# Fitting a minibinder to an Asgard metal-dependent regulator

A single phenylalanine stands out on one helical patch of our target, a flat, oily ring in the company of acidic side chains, leucines and valines. The target is a metal-dependent transcriptional regulator from the Asgard group, and the design facing it is an 83-residue minibinder.

Target sequence: MTDKTEHNITSTIEDYLETILVLSEKKDYAKVTEIAEFHNISKASVTEMIAKLKKMGFVNSEKYGTISLTPKGKEIAQKVKNKHEILLVFLLLIGVKPENANLDCCVMEHNLTKETIEKLGLFINFLQTEEQKDILERFRKFMKEQSK

Starting binder sequence: MLSDEEFKELKREILRFMAAMMVRRGLNNGKSQEELYEELLSMSLDEVFRLLKSYMKKHGSFFSPYMRRKLYKFFREYRRRQR

Predicted structure:
Amino acid sequence: MTDKTEHNITSTIEDYLETILVLSEKKDYAKVTEIAEFHNISKASVTEMIAKLKKMGFVNSEKYGTISLTPKGKEIAQKVKNKHEILLVFLLLIGVKPENANLDCCVMEHNLTKETIEKLGLFINFLQTEEQKDILERFRKFMKEQSK
Amino acid sequence: MLSDEEFKELKREILRFMAAMMVRRGLNNGKSQEELYEELLSMSLDEVFRLLKSYMKKHGSFFSPYMRRKLYKFFREYRRRQR
């Protein structure tokens, strides 16, 4: 599996950016302590990665150990979040139990190509349009009939 | 701030995931996922907290962002309830 991303962005960098996006949802910043707890790693490791992200133009460091995303960093974080959301939504839509869906979306995210995930996203969007709302209902009925 | 019922449901969601992950990792000692879930439910809140922290350290790549968000919420509530 290749770890190559646009502009030498590793999966670790992407995970951090997504974490900052999630943690800043209500307050427009994240704290180093929150990031460390979220990933269950030391504050020193977080601080080291934040310095990298700042050099790359993805975050700003603010007062009192607060971190905010730049517009560029937010764009990347949102793409990563969308990727994870697509995979999770797909698995839940086809009836996978939440605990397994959460495990499997991580496996899929690390092993599927960008093209495959994008096509899944389009398919999910298609299935969720008003014009196609009965397809999911029919699929759920079909699954119910297959399991007695 | 979560009600007691909301906190219990959050804990159940997390422990269902933990049981699934333990089976996937071969850490189940022959037990089914449901058997593991019941064992995890029987543990004290402090034991659950320590187990989750340990597993996040050892097996972090298996924790989806959505599950990590639930864990973060659980840890915050656990700490509040220790006061």

All structures and binding outcomes here are computer predictions, not measurements. Each mutant is built from the best design so far, called the parent sequence, and compared with it. Substitutions always refer to the binder. At the outset, the binder cannot be placed on the target with any confidence.

## Helix 1 and the turn into helix 4

A20H/F75R, when placed in the parent sequence, shifts predicted binding unfavorably. Helix 1 trades a small alanine for a polar ring, and helix 4 trades an aromatic side chain for a positive charge. Neither parent nor mutant docks reliably, so contacts cannot explain the loss, and the pair is dropped.

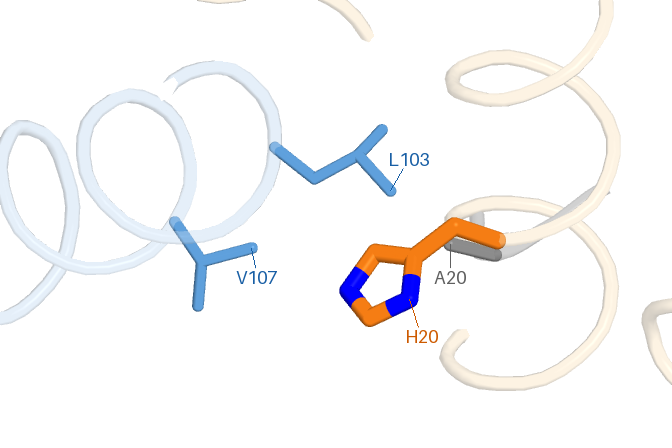
A20H near target Leu103 and Val107, with the old binder laid onto the new pose, the old side chain in gray, the new one in orange and target residues in blue. Dashes in these pictures mark polar contacts in a single prediction; the text goes by what most predictions agree on, which may be fewer bonds.

Within the binder, F63V decreases the computed affinity for the target. It shrinks a side chain in the loop before helix 4, but the binding mode remains too uncertain to suggest a cause. The parent keeps Phe63.

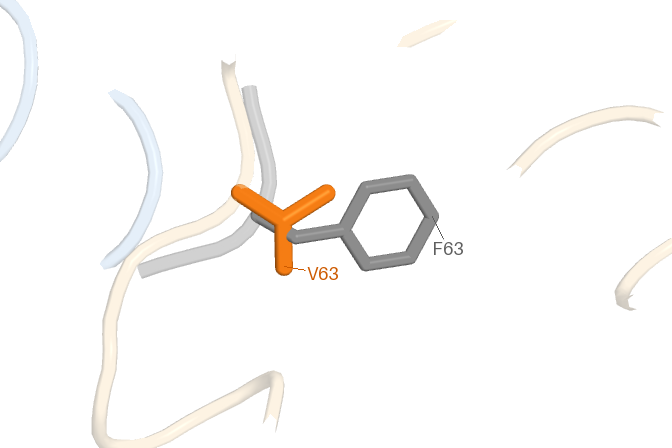
F63V, with no target residue close enough to draw.

M21V renders the binder about as potent at binding as before, according to the prediction. One hydrophobic residue replaces another on helix 1, and the complex is still poorly defined. Met21 stays.

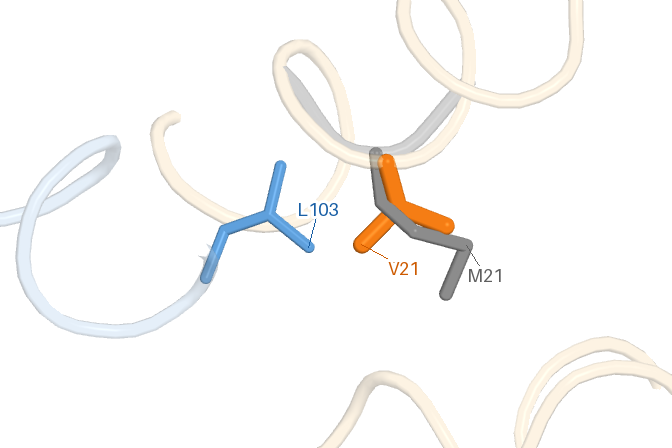
M21V beside target Leu103.

Let's talk about P65F. It helps predicted binding and gives the binder a credible place on the target. At the start of helix 4, the new ring nestles against target Glu18, Thr19, Val22, Phe38 and His84. Phenylalanine reaches much farther than proline and probably anchors the helix by burying this partly hydrophobic patch. The mutant becomes the parent sequence.

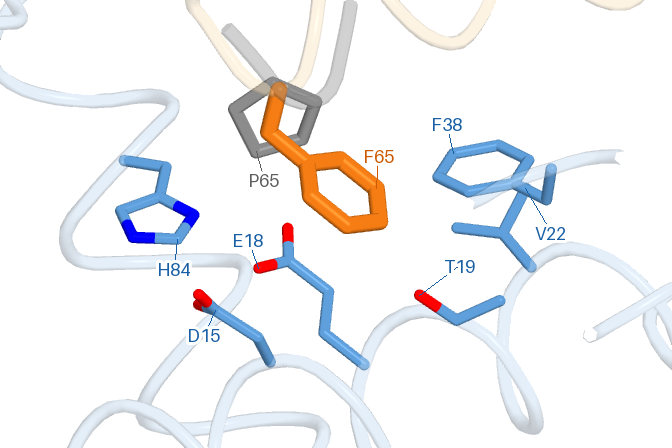
P65F among target Asp15, Glu18, Thr19, Val22, Phe38 and His84.

Modelled binding for F17V is likely better than the parent's. On helix 1, Phe17 rests against target Asn102 and Leu103, while valine keeps both and adds Glu99. The smaller side chain may let the two helices sit more snugly together. Val17 is carried forward.

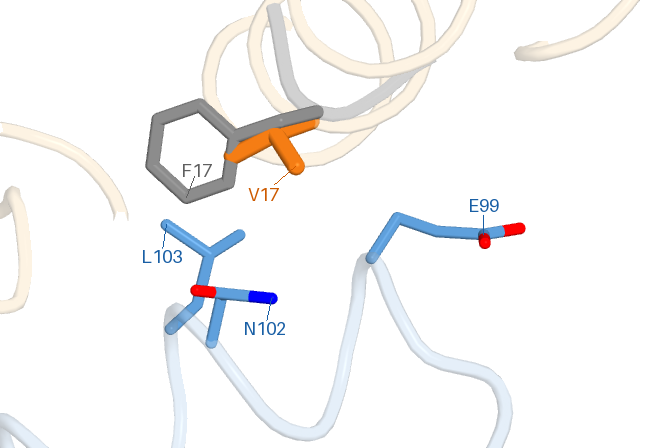
F17V facing target Glu99, Asn102 and Leu103.

Putting V17A/R79K into the parent moves computed binding in an unfavorable direction. Ala17 loses target Asn102 and Leu103 and only grazes Glu99. On helix 4, Arg79's salt bridge to target Glu37 dwindles to a faint contact with lysine. Either loss could account for the result, and neither substitution is kept.

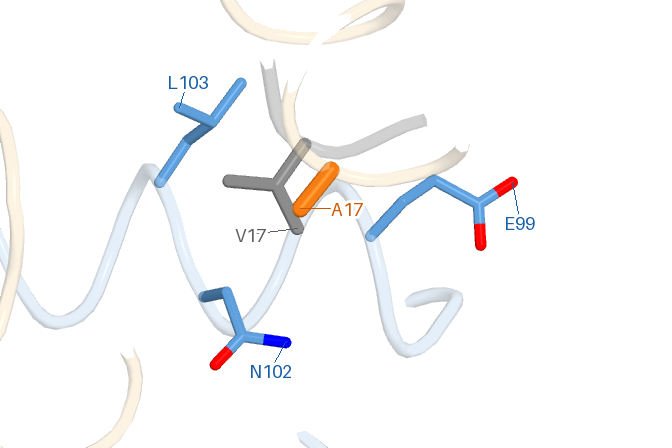
V17A with target Glu99, Asn102 and Leu103.

## Helix 4 and the target surface around Phe38

The Y72H change lowers the binder's predicted affinity. Tyr72, on helix 4, lies across target Leu23, Glu37 and Phe38, whereas histidine reaches only Leu23 and Phe38. A smaller, more polar ring probably covers this surface less well. The tyrosine remains.

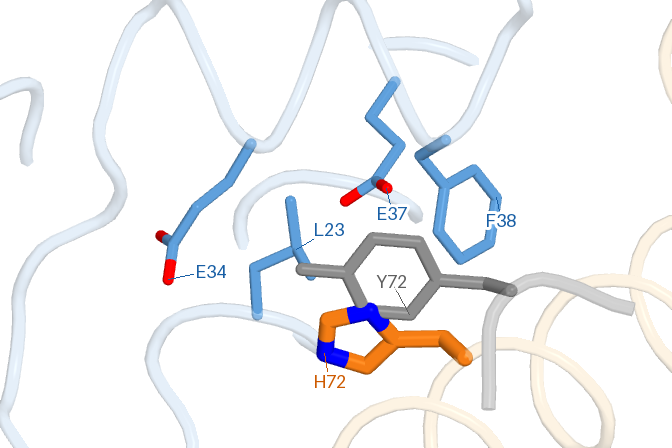
Y72H near target Leu23, Glu34, Glu37 and Phe38.

R76K is expected to make the binder neither more nor less potent. The swap preserves a positive charge on helix 4, and neither side chain holds a lasting contact with the target in this background. The parent retains Arg76.

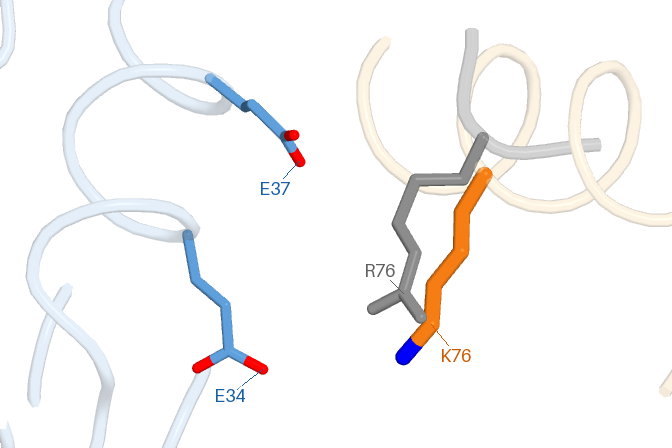
R76K with target Glu34 and Glu37.

Now consider F65W, which hurts modelled binding. Tryptophan still meets target Glu18, Phe38 and His84, and it adds a hydrogen bond to Glu18. However, it gives up phenylalanine's contacts with target Thr19 and Val22. The larger ring seems to fit less well, at a cost the hydrogen bond does not repay. Phe65 stays.

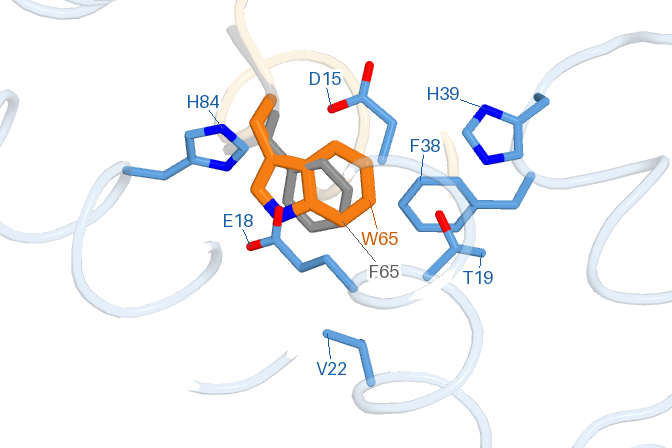
F65W amid target residues including Glu18, Thr19, Val22, Phe38 and His84.

For F63V/R69Y, predicted binding likely surpasses that of the parent. Tyr69 on helix 4 leans on target Val22 and Phe38, just as arginine does. In the loop, Phe63 only brushes target Cys106, and Val63 brushes Asn102 and Leu103 as well.

The clearer changes are elsewhere. Binder Ser64 settles against target Asn102 with a hydrogen bond between their backbones, and binder Arg68 gains a salt bridge to target Asp15, although binder Val17 lets go of target Leu103. This suggests a reseating of the interface that cannot be assigned to either substitution alone. Both enter the parent sequence.

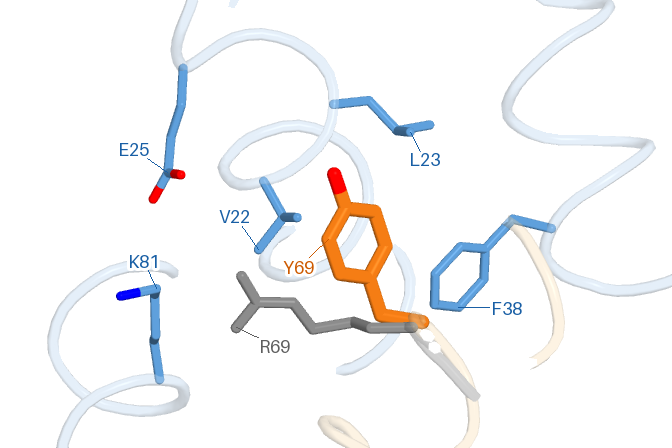
R69Y with target Val22, Leu23, Glu25, Phe38 and Lys81.

## Helices 1 and 3 and the rim of the interface

Introduced into the parent, A20P/K57N shifts predicted binding sharply for the worse. In the parent, Ala20 sits against target Glu99, and Lys57 on helix 3 skims target Asn40. The mutant no longer has a dependable docked position. Proline lacks the backbone NH that a helix needs for its hydrogen bonds, so a disrupted helix 1 is a plausible cause, though K57N may contribute. Both are discarded.

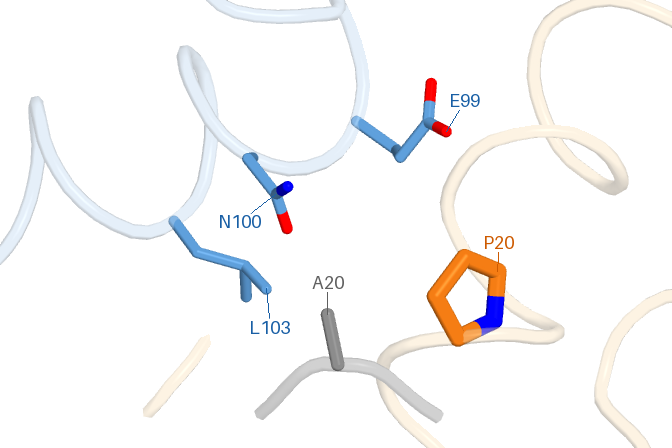
A20P beside target Glu99, Asn100 and Leu103.

On its own, F75R leaves the binder's computed affinity essentially unaltered. Phe75 has no persistent partner on the target, while arginine donates a hydrogen bond to the backbone of target Glu37. That bond apparently brings little net benefit here, and the parent keeps Phe75.

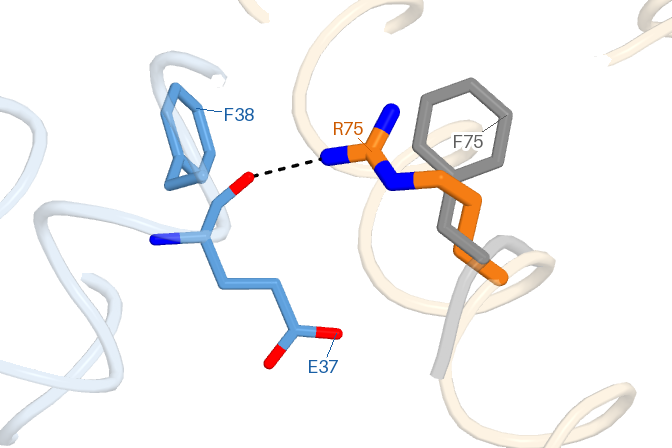
F75R near target Glu37 and Phe38.

S44P/Y55R makes the binder more potent in the prediction. Position 44 lies in a loop and position 55 on helix 3, and neither engages the target consistently before or after, so the contacts offer no explanation. Proline might stiffen the loop, or the added positive charge might suit the acidic site from a distance. Both are carried forward.

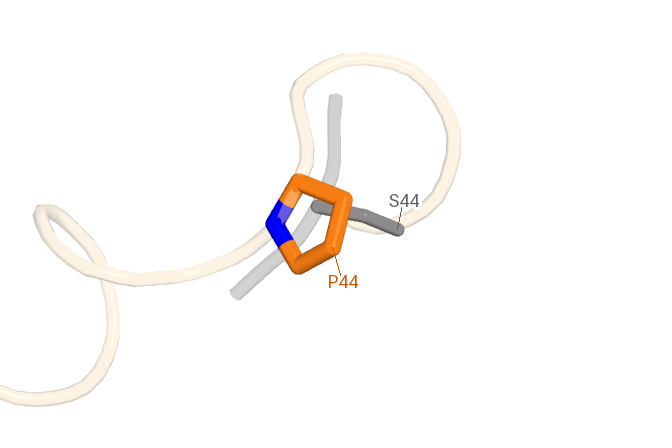
S44P, with no target residue near enough to be shown.

Take F62W next. It weakens predicted binding. At the end of helix 3, either ring makes only glancing contact with target Asn102, Leu103 and Cys106, and binder Val17 even regains target Leu103. These contacts leave the decline unexplained. Phe62 is retained.

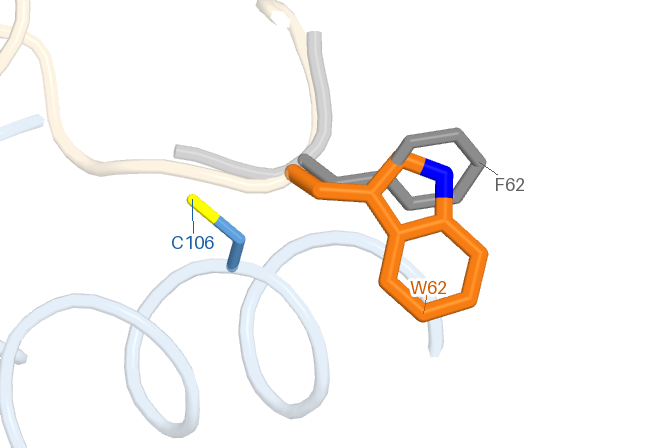
F62W next to target Cys106.

Computed binding for M21S/S61D is likely far worse than the parent's. Ser21 still meets target Leu103 but offers it much less hydrophobic surface than methionine does. On helix 3, Asp61 loses serine's light contacts with target Cys106 and His110 and brings a negative charge toward an acidic target. Meanwhile, binder Val17 trades target Asn102 for Leu103, and binder Arg68 picks up target Phe38. Poorer burial, charge repulsion or both could be responsible, and the parent is unchanged.

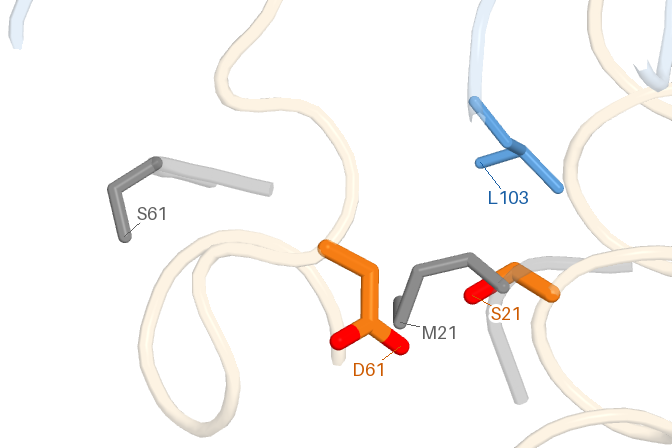
M21S/S61D with target Leu103.

## Helix 4 along target Glu37 and Phe38

Adding K57R/F75R to the parent shifts modelled binding favorably. Arg57, like the lysine it replaces, only skims target Asn40. Arg75 takes a position with no stable contact and forms both a salt bridge to target Glu37 and a hydrogen bond to its backbone. Binder Arg79 also gains a salt bridge to Glu37, and binder Lys53 comes to rest on target Asn40.

Arginine's broad, positively charged tip suits a carboxylate, so the network around Glu37 is an appealing explanation. Still, F75R alone is neutral in an earlier parent, and the gain may depend on K57R or the changed background. Both substitutions are kept.

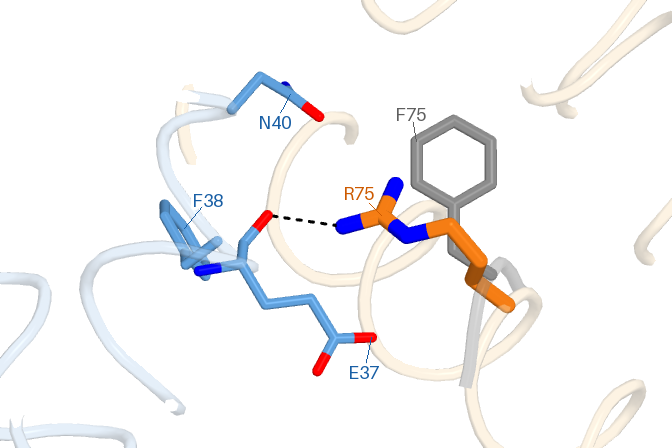
F75R with target Glu37, Phe38 and Asn40.

Within this parent, Y69E does not appreciably alter predicted affinity. Glutamate lies against target Val22 and Phe38 as tyrosine does. Arginine, tyrosine and glutamate all make these contacts, which suggests that the carbons near the backbone matter more than the group at the tip. Tyr69 stays.

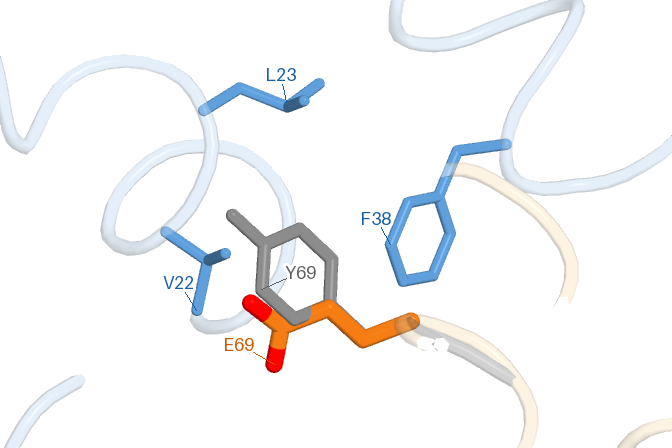
Y69E against target Val22, Leu23 and Phe38.

## The loop facing target Asn102

S64F/R76N renders the binder far less potent, as modelled. In the parent's loop, Ser64 fits against target Asn102, with a backbone-to-backbone hydrogen bond and a further hydrogen bond to the same residue. Phenylalanine spreads over target His84, Leu88, Asn102 and Cys105 but makes neither bond. Binder Arg76, which by now forms a salt bridge with target Glu37, becomes a neutral asparagine that hardly reaches it.

Binder Arg24 also loses its hydrogen bond to target Asn100, while binder Arg16 and Phe65 gain contacts with target Glu99 and His84, respectively. The added packing appears not to make up for the lost polar interactions, though the two substitutions cannot be judged separately. Neither is adopted.

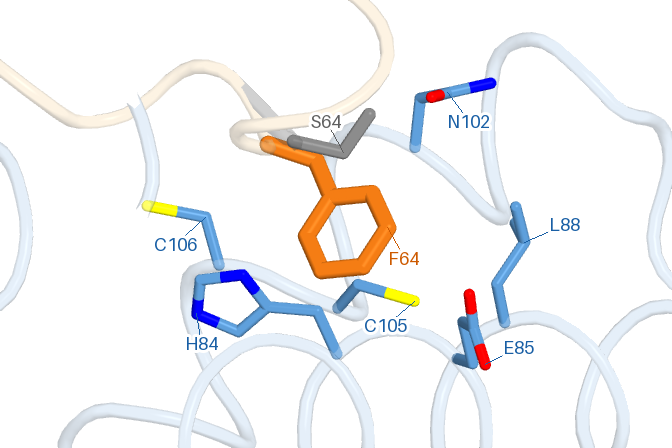
S64F among target His84, Glu85, Leu88, Asn102, Cys105 and Cys106.

## The whole interface

The best design overall carries F17V/S44P/Y55R/K57R/F63V/P65F/R69Y/F75R. It is predicted to bind far better than the starting design, and its interface is modelled with confidence.

Final binder sequence: MLSDEEFKELKREILRVMAAMMVRRGLNNGKSQEELYEELLSMPLDEVFRLLKSRMRKHGSFVSFYMRYKLYKFRREYRRRQR

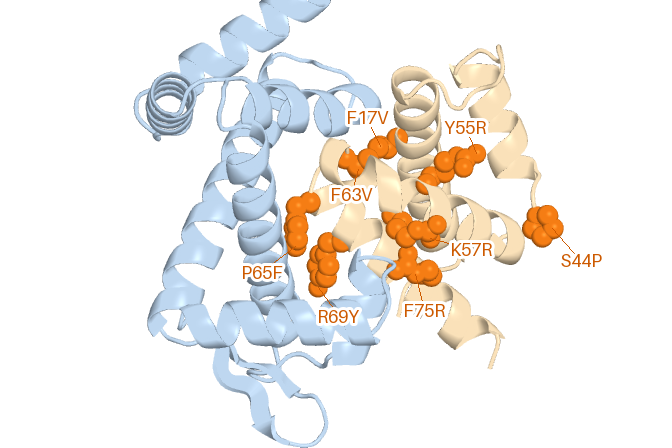
The final complex, with the target in pale blue, the binder in pale orange and side chains that differ from the start as orange spheres.

The predictions favor a binder that lays aromatic side chains from helix 4 around target Phe38. Phenylalanine at binder position 65 also covers target Thr19 and Val22, and it is preferred to both proline and tryptophan. Tyrosine at 72 extends the contact to target Leu23 and Glu37 and is preferred to histidine. Position 69, between them, is more permissive. Positive charges flank this patch, with binder Arg68 pairing with target Asp15 and binder Arg75, Arg76 and Arg79 gathering around target Glu37.

Across the site, the favored design meets the target stretch from Glu99 to Asp104 with modest hydrophobic residues on helix 1: valine at 17, alanine at 20 and methionine at 21. Binder Arg24 adds a hydrogen bond to target Asn100 and a salt bridge to Asp104, and a small, polar serine at 64 ties the loop to target Asn102.

The predictions argue against tryptophan at binder position 62 or 65. With less certainty, since the evidence comes from paired substitutions, they also disfavor proline within helix 1, trimming 17 to alanine or 21 to serine, an acid at 61, a bulky ring at 64, and replacing the arginines that reach target Glu37.